The target is a bacterial anti-sigma factor antagonist.

Target sequence: MEFQIQKETAATVVAVIGRMDAVTAPEYEKKLAGMMDEGEKNFIIDFGKLDYISSAGLRALLMTGKRVKSLGGLMLLANIGGAVKDVFAISGFGTIFPMHDTVQSALGAAEE

Starting binder: NNEEEEEENSLFGFTKESIERKYKIAERILKVFKKVKNGENEPEEGESEEDRKVRRFLLQQDEEELEEFGEAVEDLKDWLKELLNQ

Computed backbone of the complex, before any changes:
């Protein structure tokens, strides 16, 4: 699993690349925790190059989303498609995270 | 529907009514999950198309992912309940 981080004015864009599962989800949690420790609180999670998300990955998203909320920030999801989109729909997680077709759409929402 | 003002203070701007609907969705998913976990592979009488999709998806998962799925949806449900109690 790899990360590509782009800091924008309205939010930090975190692209998660590869697989997000029980083995890799702790890396995701640590990466976001580190950024939140430094004062970041507005995130766009880009799933455009994510091939797979497990339920452990969904739990990691929830955990980090709860912390973002406690900081008064926001967490938006972008580029969800294919099998990953099915996981979000089946689990009910698609109802709680704002989902955008593109990072640009999510950045527009974050600037409001 | 003037309860929207209170609900605008929720985590993601959800209304109290929308949180209740999401909570009920999580409950229904968990009911299907529990049946699949216990080997009930056949659709129940009166099961909706959405619940049948959940069942079909879960039947394709290995045991470890199935257990994690249950825990993930339980976590979601618990968090939504916390939001309702604030």
């Amino acid at each position: 699993m790899e990360f590509q981080i782009q800091k924008e004015t309205a939010a930090t864009v975190v692209a998660v690349i590869g697989r997000m599962d029980a083995v890799t989800a702790p890396e995701y949690e640590k990466k976001l925790a580190g950024m939140m420790d430094e004062g970041e609180k507005n995130f766009i999670i880009d799933f455009g190059k994510l091939d797979y998300i497990s339920s452990a990955g969904l739990r990691a998203l929830l955990m980090t989303g709860k912390r973002v909320k406690s900081l008064g920030g926001l967490m938006l999801l972008a580029n969800i498609g294919g099998a990953v989109k099915d996981v979000f729909a089946i689990s009910g997680f698609g109802t709680i995270f704002p989902m955008h077709d593109t990072v640009q759409s999510a950045l527009g929402a974050a600037e409001e | 529907n003037n309860e929207e003002e209170e609900e605008e203070n929720s985590l993601f701007g959800f209304t109290k009514e929308s949180i209740e609907r999401k909570y009920k969705i999580a409950e229904r998913i968990l009911k299907v999950f529990k049946k699949v976990k216990n080997g009930e592979n056949e659709p129940e009488e009166g099961e909706s198309e959405e619940d049948r999709k959940v069942r079909r998806f879960l039947l394709q998962q290995d045991e470890e992912e199935l257990e994690e799925f249950g825990e993930a949806v339980e976590d979601l449900k618990d968090w939504l309940k916390e939001l309702l109690n604030q």

Nothing here comes from a lab experiment: all structures and all effects on binding are a model's predictions.

## Step 1: Positions 11, 22 and 75

Problem: The binder takes L to N at position 11, K to R at 22 and D to G at 75. L11 grazes target G65 and K69, K22 hydrogen-bonds to the backbone of target T95, and D75 forms a salt bridge with target R59. What happens?

Solution: Predicted binding is reduced. R22 keeps the hydrogen bond and N11 stays peripheral, but G75 loses the salt bridge. Glycine also tends to destabilize helices, making it the likeliest cause.

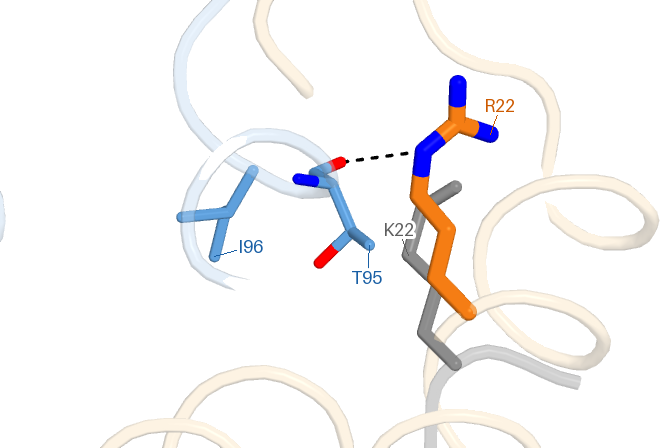
K to R at position 22 near target T95 and I96, with the old side chain gray, the new one orange and target residues blue. Each close-up shows one of several predicted models, with close polar atoms joined by dashes; the text follows the consensus of the predictions, so the two can differ.

## Step 2: Positions 13 and 57

Problem: Back on the starting binder, we try G to H at position 13, a loop site with no steady target contact, and F to Y at 57, which rests against target V87 and I90. How does the pair fare?

Solution: Predicted binding is improved, and this becomes the best design so far. Y57 keeps the same hydrophobic partners. H13 stays off the target, but its neighbors L11 and F12 gain packing around target G65, L74 and M75. Replacing a flexible glycine may steady the loop, though either replacement could be responsible.

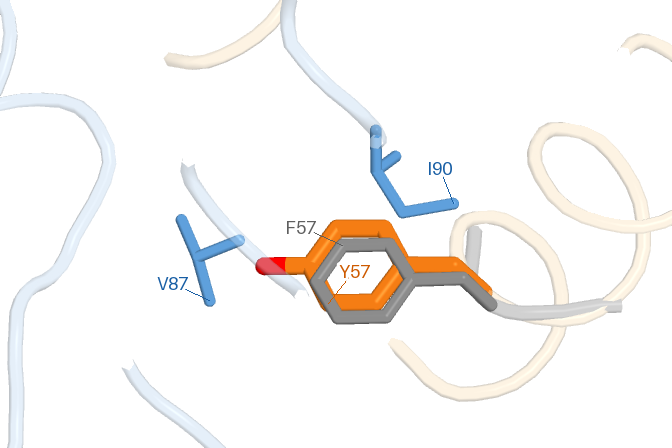
F to Y at position 57, with target V87 and I90.

## Step 3: Positions 7, 16 and 41

Problem: What about E to N at position 7, K to R at 16 and N to D at 41, all sites without steady target contact?

Solution: Predicted binding is essentially unchanged, so the best design so far stands. The new side chains also stay clear of the target.

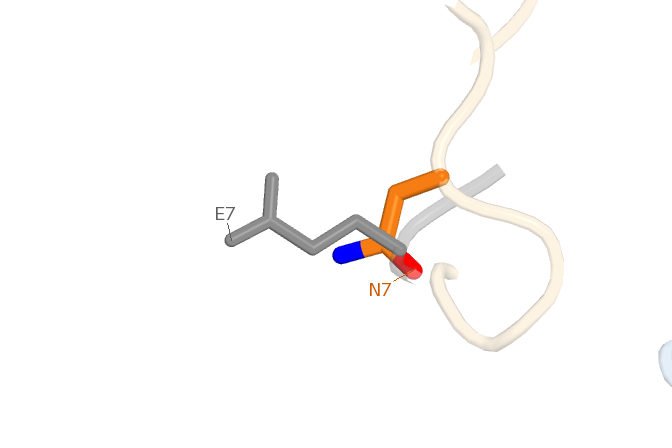
E to N at position 7, with no target residue close enough to draw.

## Step 4: Positions 23, 63 and 79

Problem: Next come Y to I at position 23, E to L at 63 and W to H at 79. Only W79 holds onto the target, at L62, K66, K69 and I96. What does the model say?

Solution: The combination is computed to be strongly unfavorable and is dropped. The binder docks differently, with H79 just brushing target K66. Histidine need not be the cause, since the other replacements could disturb the binder's own fold.

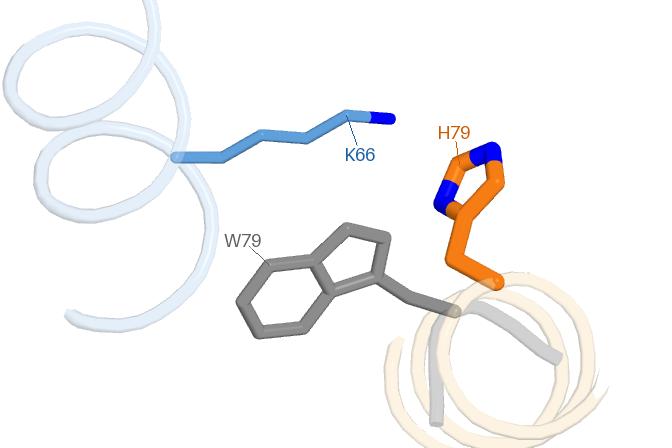
W to H at position 79 near target K66, with the old binder overlaid on the variant.

## Step 5: Positions 68, 72 and 83

Problem: The third helix takes E to F at position 68, A to I at 72 and L to R at 83. E68 lies against target S55 and A56 and pairs with R59. A72 touches target R59 and F93, and L83 touches K69. Does binding change?

Solution: By the model, this variant is less likely to bind. F68 loses the salt bridge and most of its packing, and R83 leaves the target. I72 additionally reaches target S55 and L58, but its bulk may crowd a spot that suits alanine.

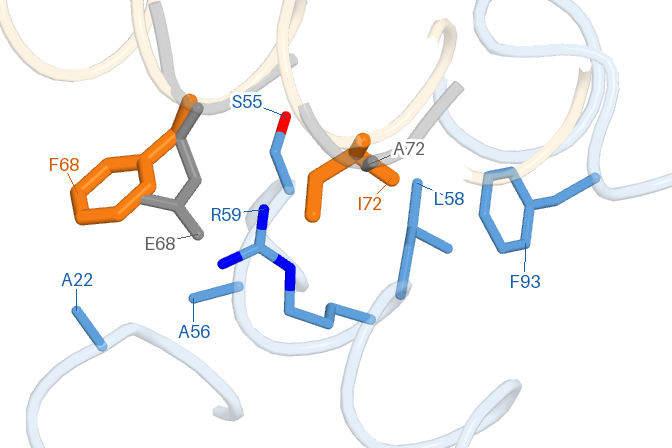
E to F at position 68 and A to I at 72, with target S55, A56, L58, R59 and F93.

## Step 6: Positions 3, 6 and 68

Problem: We try E to D at position 3 and E to A at 6, both away from the interface, with E to M at 68, a partner of target S55, A56 and R59. What follows?

Solution: Predicted binding holds steady, and nothing is adopted. M68 packs against target S55 and A56 without a salt bridge, suggesting that this charge is dispensable.

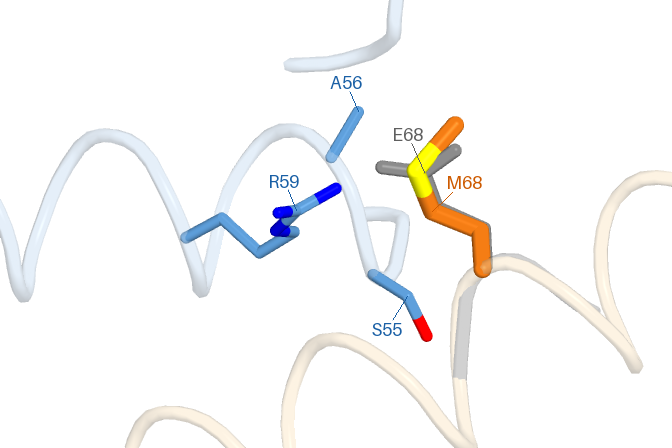
E to M at position 68, with target S55, A56 and R59.

## Step 7: Positions 5 and 68

Problem: What if E to M at position 68, beside target R59, comes with E to D at 5, which has no steady target contact?

Solution: Again, predicted binding is about the same. M68 lies along target S55, A56 and R59, so a flexible chain seems an adequate substitute. The best design so far keeps E68.

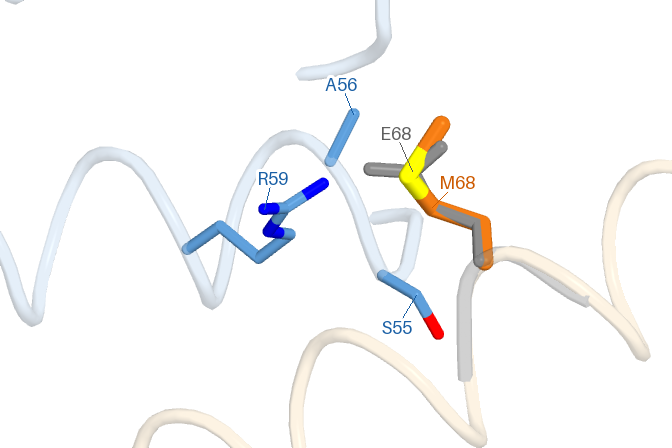
E to M at position 68 in this variant, beside target S55, A56 and R59.

## Step 8: Positions 12, 14 and 65

Problem: Consider F to Y at position 12, F to I at 14 and E to D at 65. F12 touches target G65, K69, M75 and F97, F14 touches I96, and E65 hydrogen-bonds to S55. What is their effect?

Solution: They are predicted to impair binding. Y12 shifts to target L74 and hydrogen-bonds to the M75 backbone, I14 loses contact, and the shorter D65 hardly reaches S55. Losing the loop's original aromatic packing is a plausible reason.

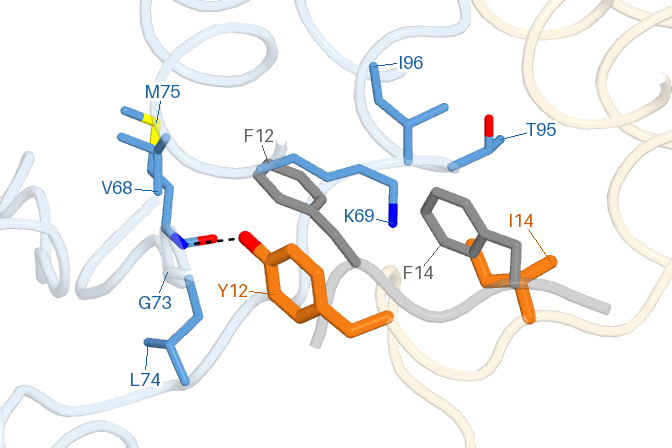
F to Y at position 12 and F to I at 14, with target residues including K69, L74, M75 and I96.

## Step 9: Positions 6 and 65

Problem: E to A at position 6, off the interface, joins E to K at 65, the hydrogen-bond partner of target S55. How does the design respond?

Solution: The model sees no real change in binding, and neither replacement is kept. K65 only skims target Y52, so the bonds from E65 to S55 appear optional.

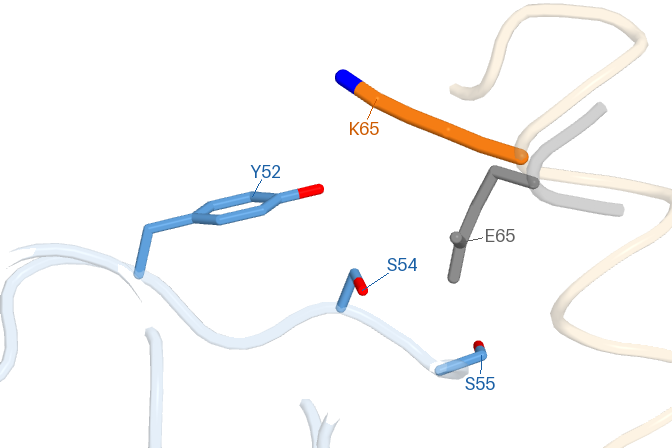
E to K at position 65, with target Y52, S54 and S55.

## Step 10: Positions 9 and 11

Problem: N9 grazes target P98, and L11 rests on target L74. What do N to Y at position 9 and L to F at 11 do?

Solution: Predicted binding is unchanged, so both are set aside. Y9 makes no steady contact, while F11 spreads over a broad patch including target V68, M75 and F97. Contacts slip elsewhere, including binder E68 against target R59, perhaps offsetting that gain.

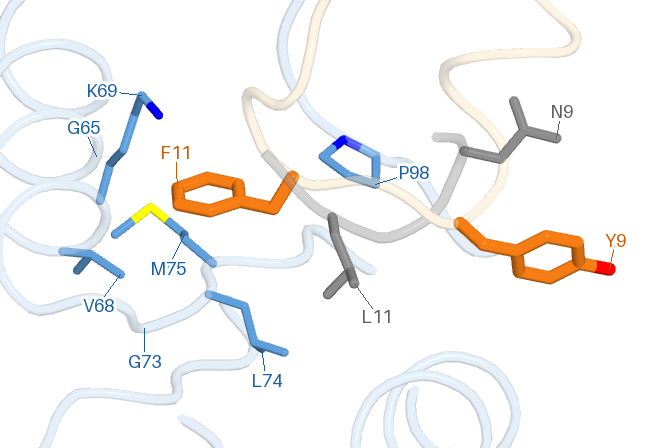
N to Y at position 9 and L to F at 11, with target residues including V68, L74, M75 and P98.

## Step 11: Positions 10, 53 and 71

Problem: We make S to R at position 10, K to V at 53 and E to R at 71. S10 and K53 lightly touch target P98 and I90, respectively, and E71 pairs with target R59. What is the result?

Solution: The variant is computed to be roughly neutral and is not kept. R10 is off the target, and R71 puts a like charge beside target R59. New packing of V53 against target I90 may compensate, or the E71 salt bridge may matter little.

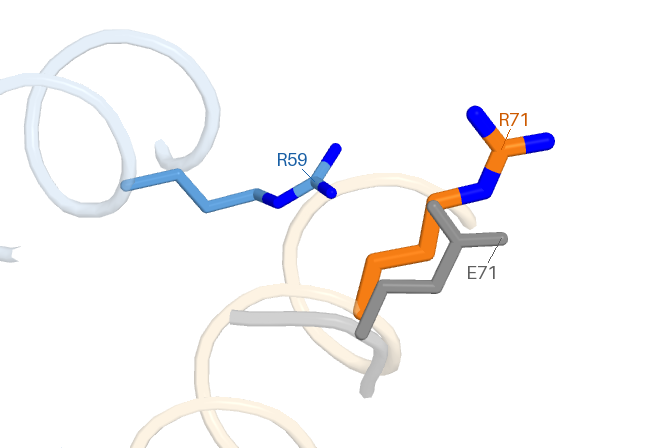
E to R at position 71, with target R59.

## Step 12: Positions 29 and 76

Problem: I29 touches target S91, and binder L76 sits against target G92, F93 and I96. What happens with I to L at position 29 and L to I at 76?

Solution: Predicted binding is sharply reduced. L29 still meets target S91, while I76 loses G92. Isoleucine branches nearer the backbone and suits helices less well, so shape may matter here, though the small contact changes hardly explain so large a drop.

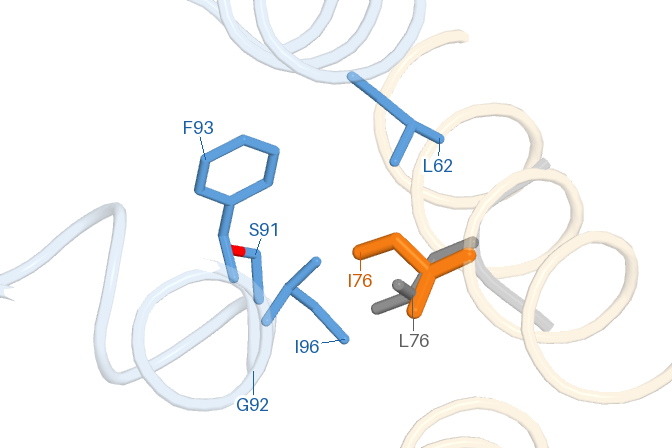
L to I at position 76, with target L62, S91, G92, F93 and I96.

## Step 13: Positions 12 and 65

Problem: F12 occupies the patch around target G65 and F97, and E65 bonds to target S55. How do F to S at position 12 and E to V at 65 fare?

Solution: The pair is computed to be unfavorable. S12 makes only a backbone hydrogen bond to target K69, and V65 scarcely meets S55. Since step 9 tolerates losing E65, the missing ring is the stronger suspect.

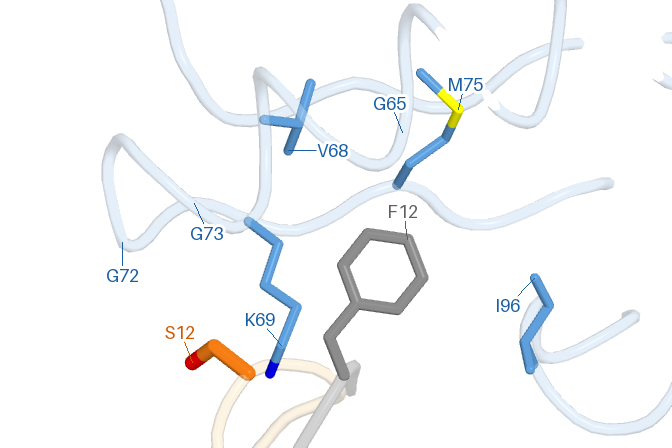
F to S at position 12, with target residues including G65, K69, M75 and I96.

## Step 14: Positions 12, 29 and 57

Problem: Now take F to H at position 12, I to V at 29 and Y to A at 57. The old residues touch the target's G65–F97 patch, S91, and V87 with I90, respectively. What is predicted?

Solution: The model finds this variant far less likely to bind. H12 moves to target L74 and P98, V29 retains S91, and A57 loses V87. Weakening both aromatic contacts probably accounts for much of the loss.

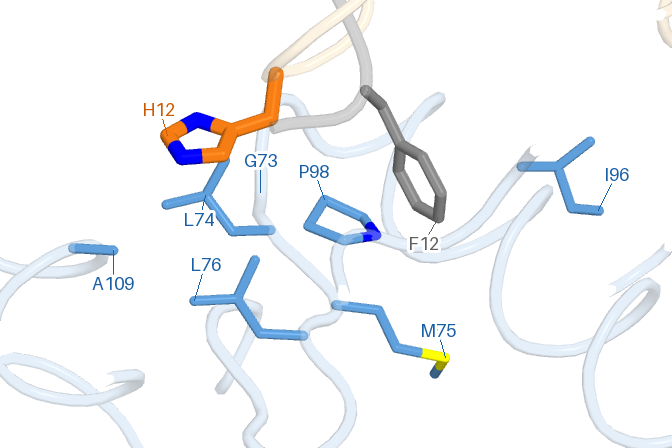
F to H at position 12, with target residues including L74, M75 and P98.

## Step 15: Positions 10, 22 and 57

Problem: S10 brushes target P98, K22 bonds to target T95, and Y57 covers target V87 and I90. What comes of S to M at position 10, K to L at 22 and Y to I at 57?

Solution: Predicted binding falls steeply, and the model cannot place the binder reliably. There are no contacts to interpret, but leucine's side chain cannot hydrogen-bond and isoleucine lacks tyrosine's broad ring, so either could contribute.

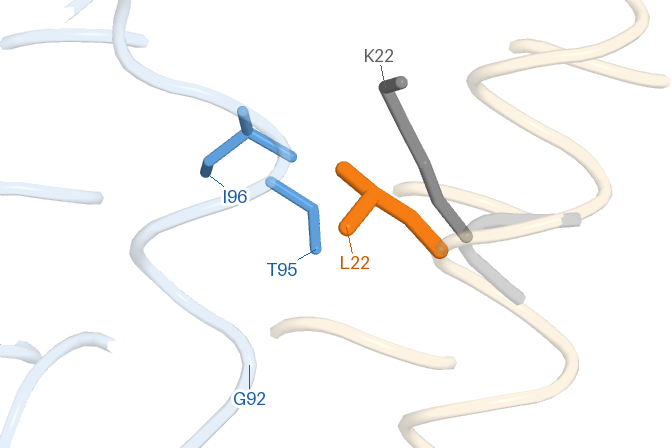
K to L at position 22, overlaid on the earlier design near target G92, T95 and I96.

## Step 16: Positions 80 and 83

Problem: L80 grazes target I96, and L83 packs against target K69. What about L to Y at position 80 and L to I at 83?

Solution: These replacements are predicted to impair binding. Y80 hydrogen-bonds to target T95 and packs against I96, but I83 loosens from K69 and binder L76 loses target G92. The larger ring may nudge the helix out of place.

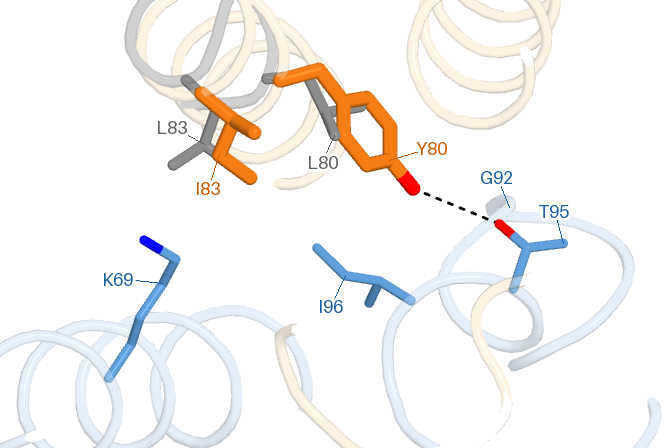
L to Y at position 80 and L to I at 83, with target K69, G92, T95 and I96.

## Step 17: Positions 10, 66 and 79

Problem: We combine S to E at position 10, L to R at 66 and W to H at 79. S10 skims target P98, L66 has no steady contact, and W79 touches target L62, K66, K69 and I96. How does this compare?

Solution: Predicted binding is improved, and all three carry forward into the new best design so far. E10 forms a salt bridge with target K69, and binder N9 gains a hydrogen bond to target H100. R66 stays off the target, while H79 retains L62 and K66. Better anchoring of the loop may explain the gain, though no replacement is tested alone. Histidine at 79, also present in step 4, is evidently acceptable in this setting.

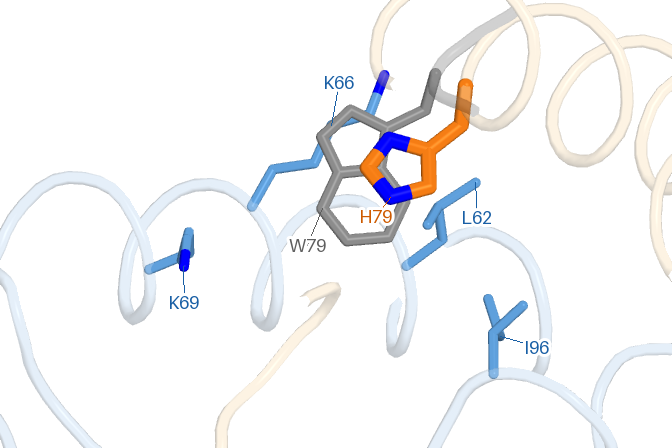
W to H at position 79, with target L62, K66, K69 and I96.

## Step 18: Positions 53 and 71

Problem: K53 lightly touches target I90, and E71 pairs with target R59. What follows from K to G at position 53 and E to K at 71?

Solution: The pair is computed to be highly unfavorable, with no dependable bound structure. K71 could repel target R59, but step 11 tolerates a positive charge there, so glycine weakening the binder's second helix is also plausible.

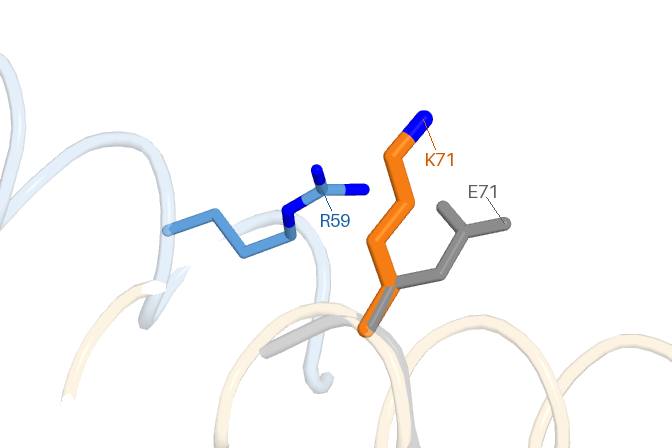
E to K at position 71, overlaid on the earlier design beside target R59.

## Step 19: Positions 12, 22 and 53

Problem: F12 now touches target G65, K66, K69, I96 and F97, while K22 bonds to T95 and K53 grazes I90. What do F to L at position 12, K to S at 22 and K to D at 53 bring?

Solution: Predicted binding is greatly reduced, and the binder's placement is uncertain. Losing the ring at 12, losing lysine's reach at 22 and adding a helix-unfriendly aspartate at 53 could each contribute.

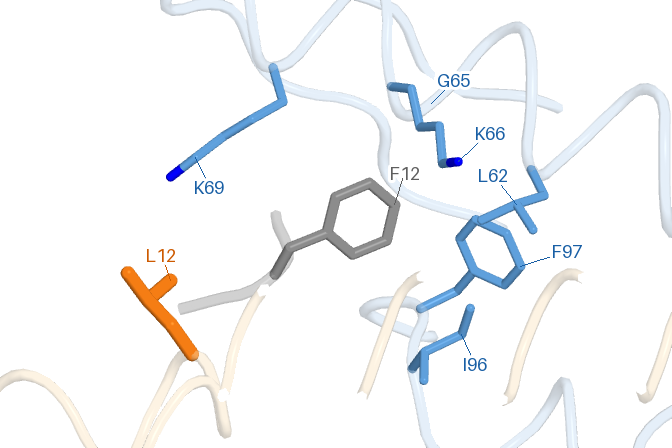
F to L at position 12, overlaid on the earlier design near target G65, K66, K69, I96 and F97.

## What this target wants

The best design overall comes from step 17. It combines E10, H13, Y57, R66 and H79, and is predicted to bind far better than the starting binder.

Final binder: NNEEEEEENELFHFTKESIERKYKIAERILKVFKKVKNGENEPEEGESEEDRKVRRYLLQQDEEEREEFGEAVEDLKDHLKELLNQ

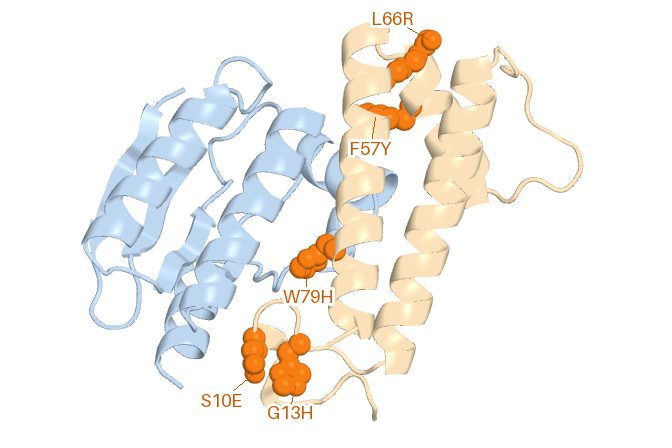
The final complex, with the target pale blue, the binder pale orange and side chains that differ from the start as orange spheres.

The predictions favor hydrophobic side chains of particular shapes: F12 and F14 near target I96, an aromatic at 57 over target V87 and I90, I29 against target S91, and a small A72 and L76 against target F93. Around these, they favor K22 reaching the backbone of target T95, E10 pairing with target K69, and D75 facing target R59. Binder E65, E68 and E71 are more negotiable, and position 79 can hold tryptophan or histidine.

The model's results argue against replacing F12, removing the ring at 57, putting glycine in the helices, or adding bulk at 72 and 80. Because replacements come in groups, these preferences are inferences, and extra contacts alone do not guarantee better predicted binding.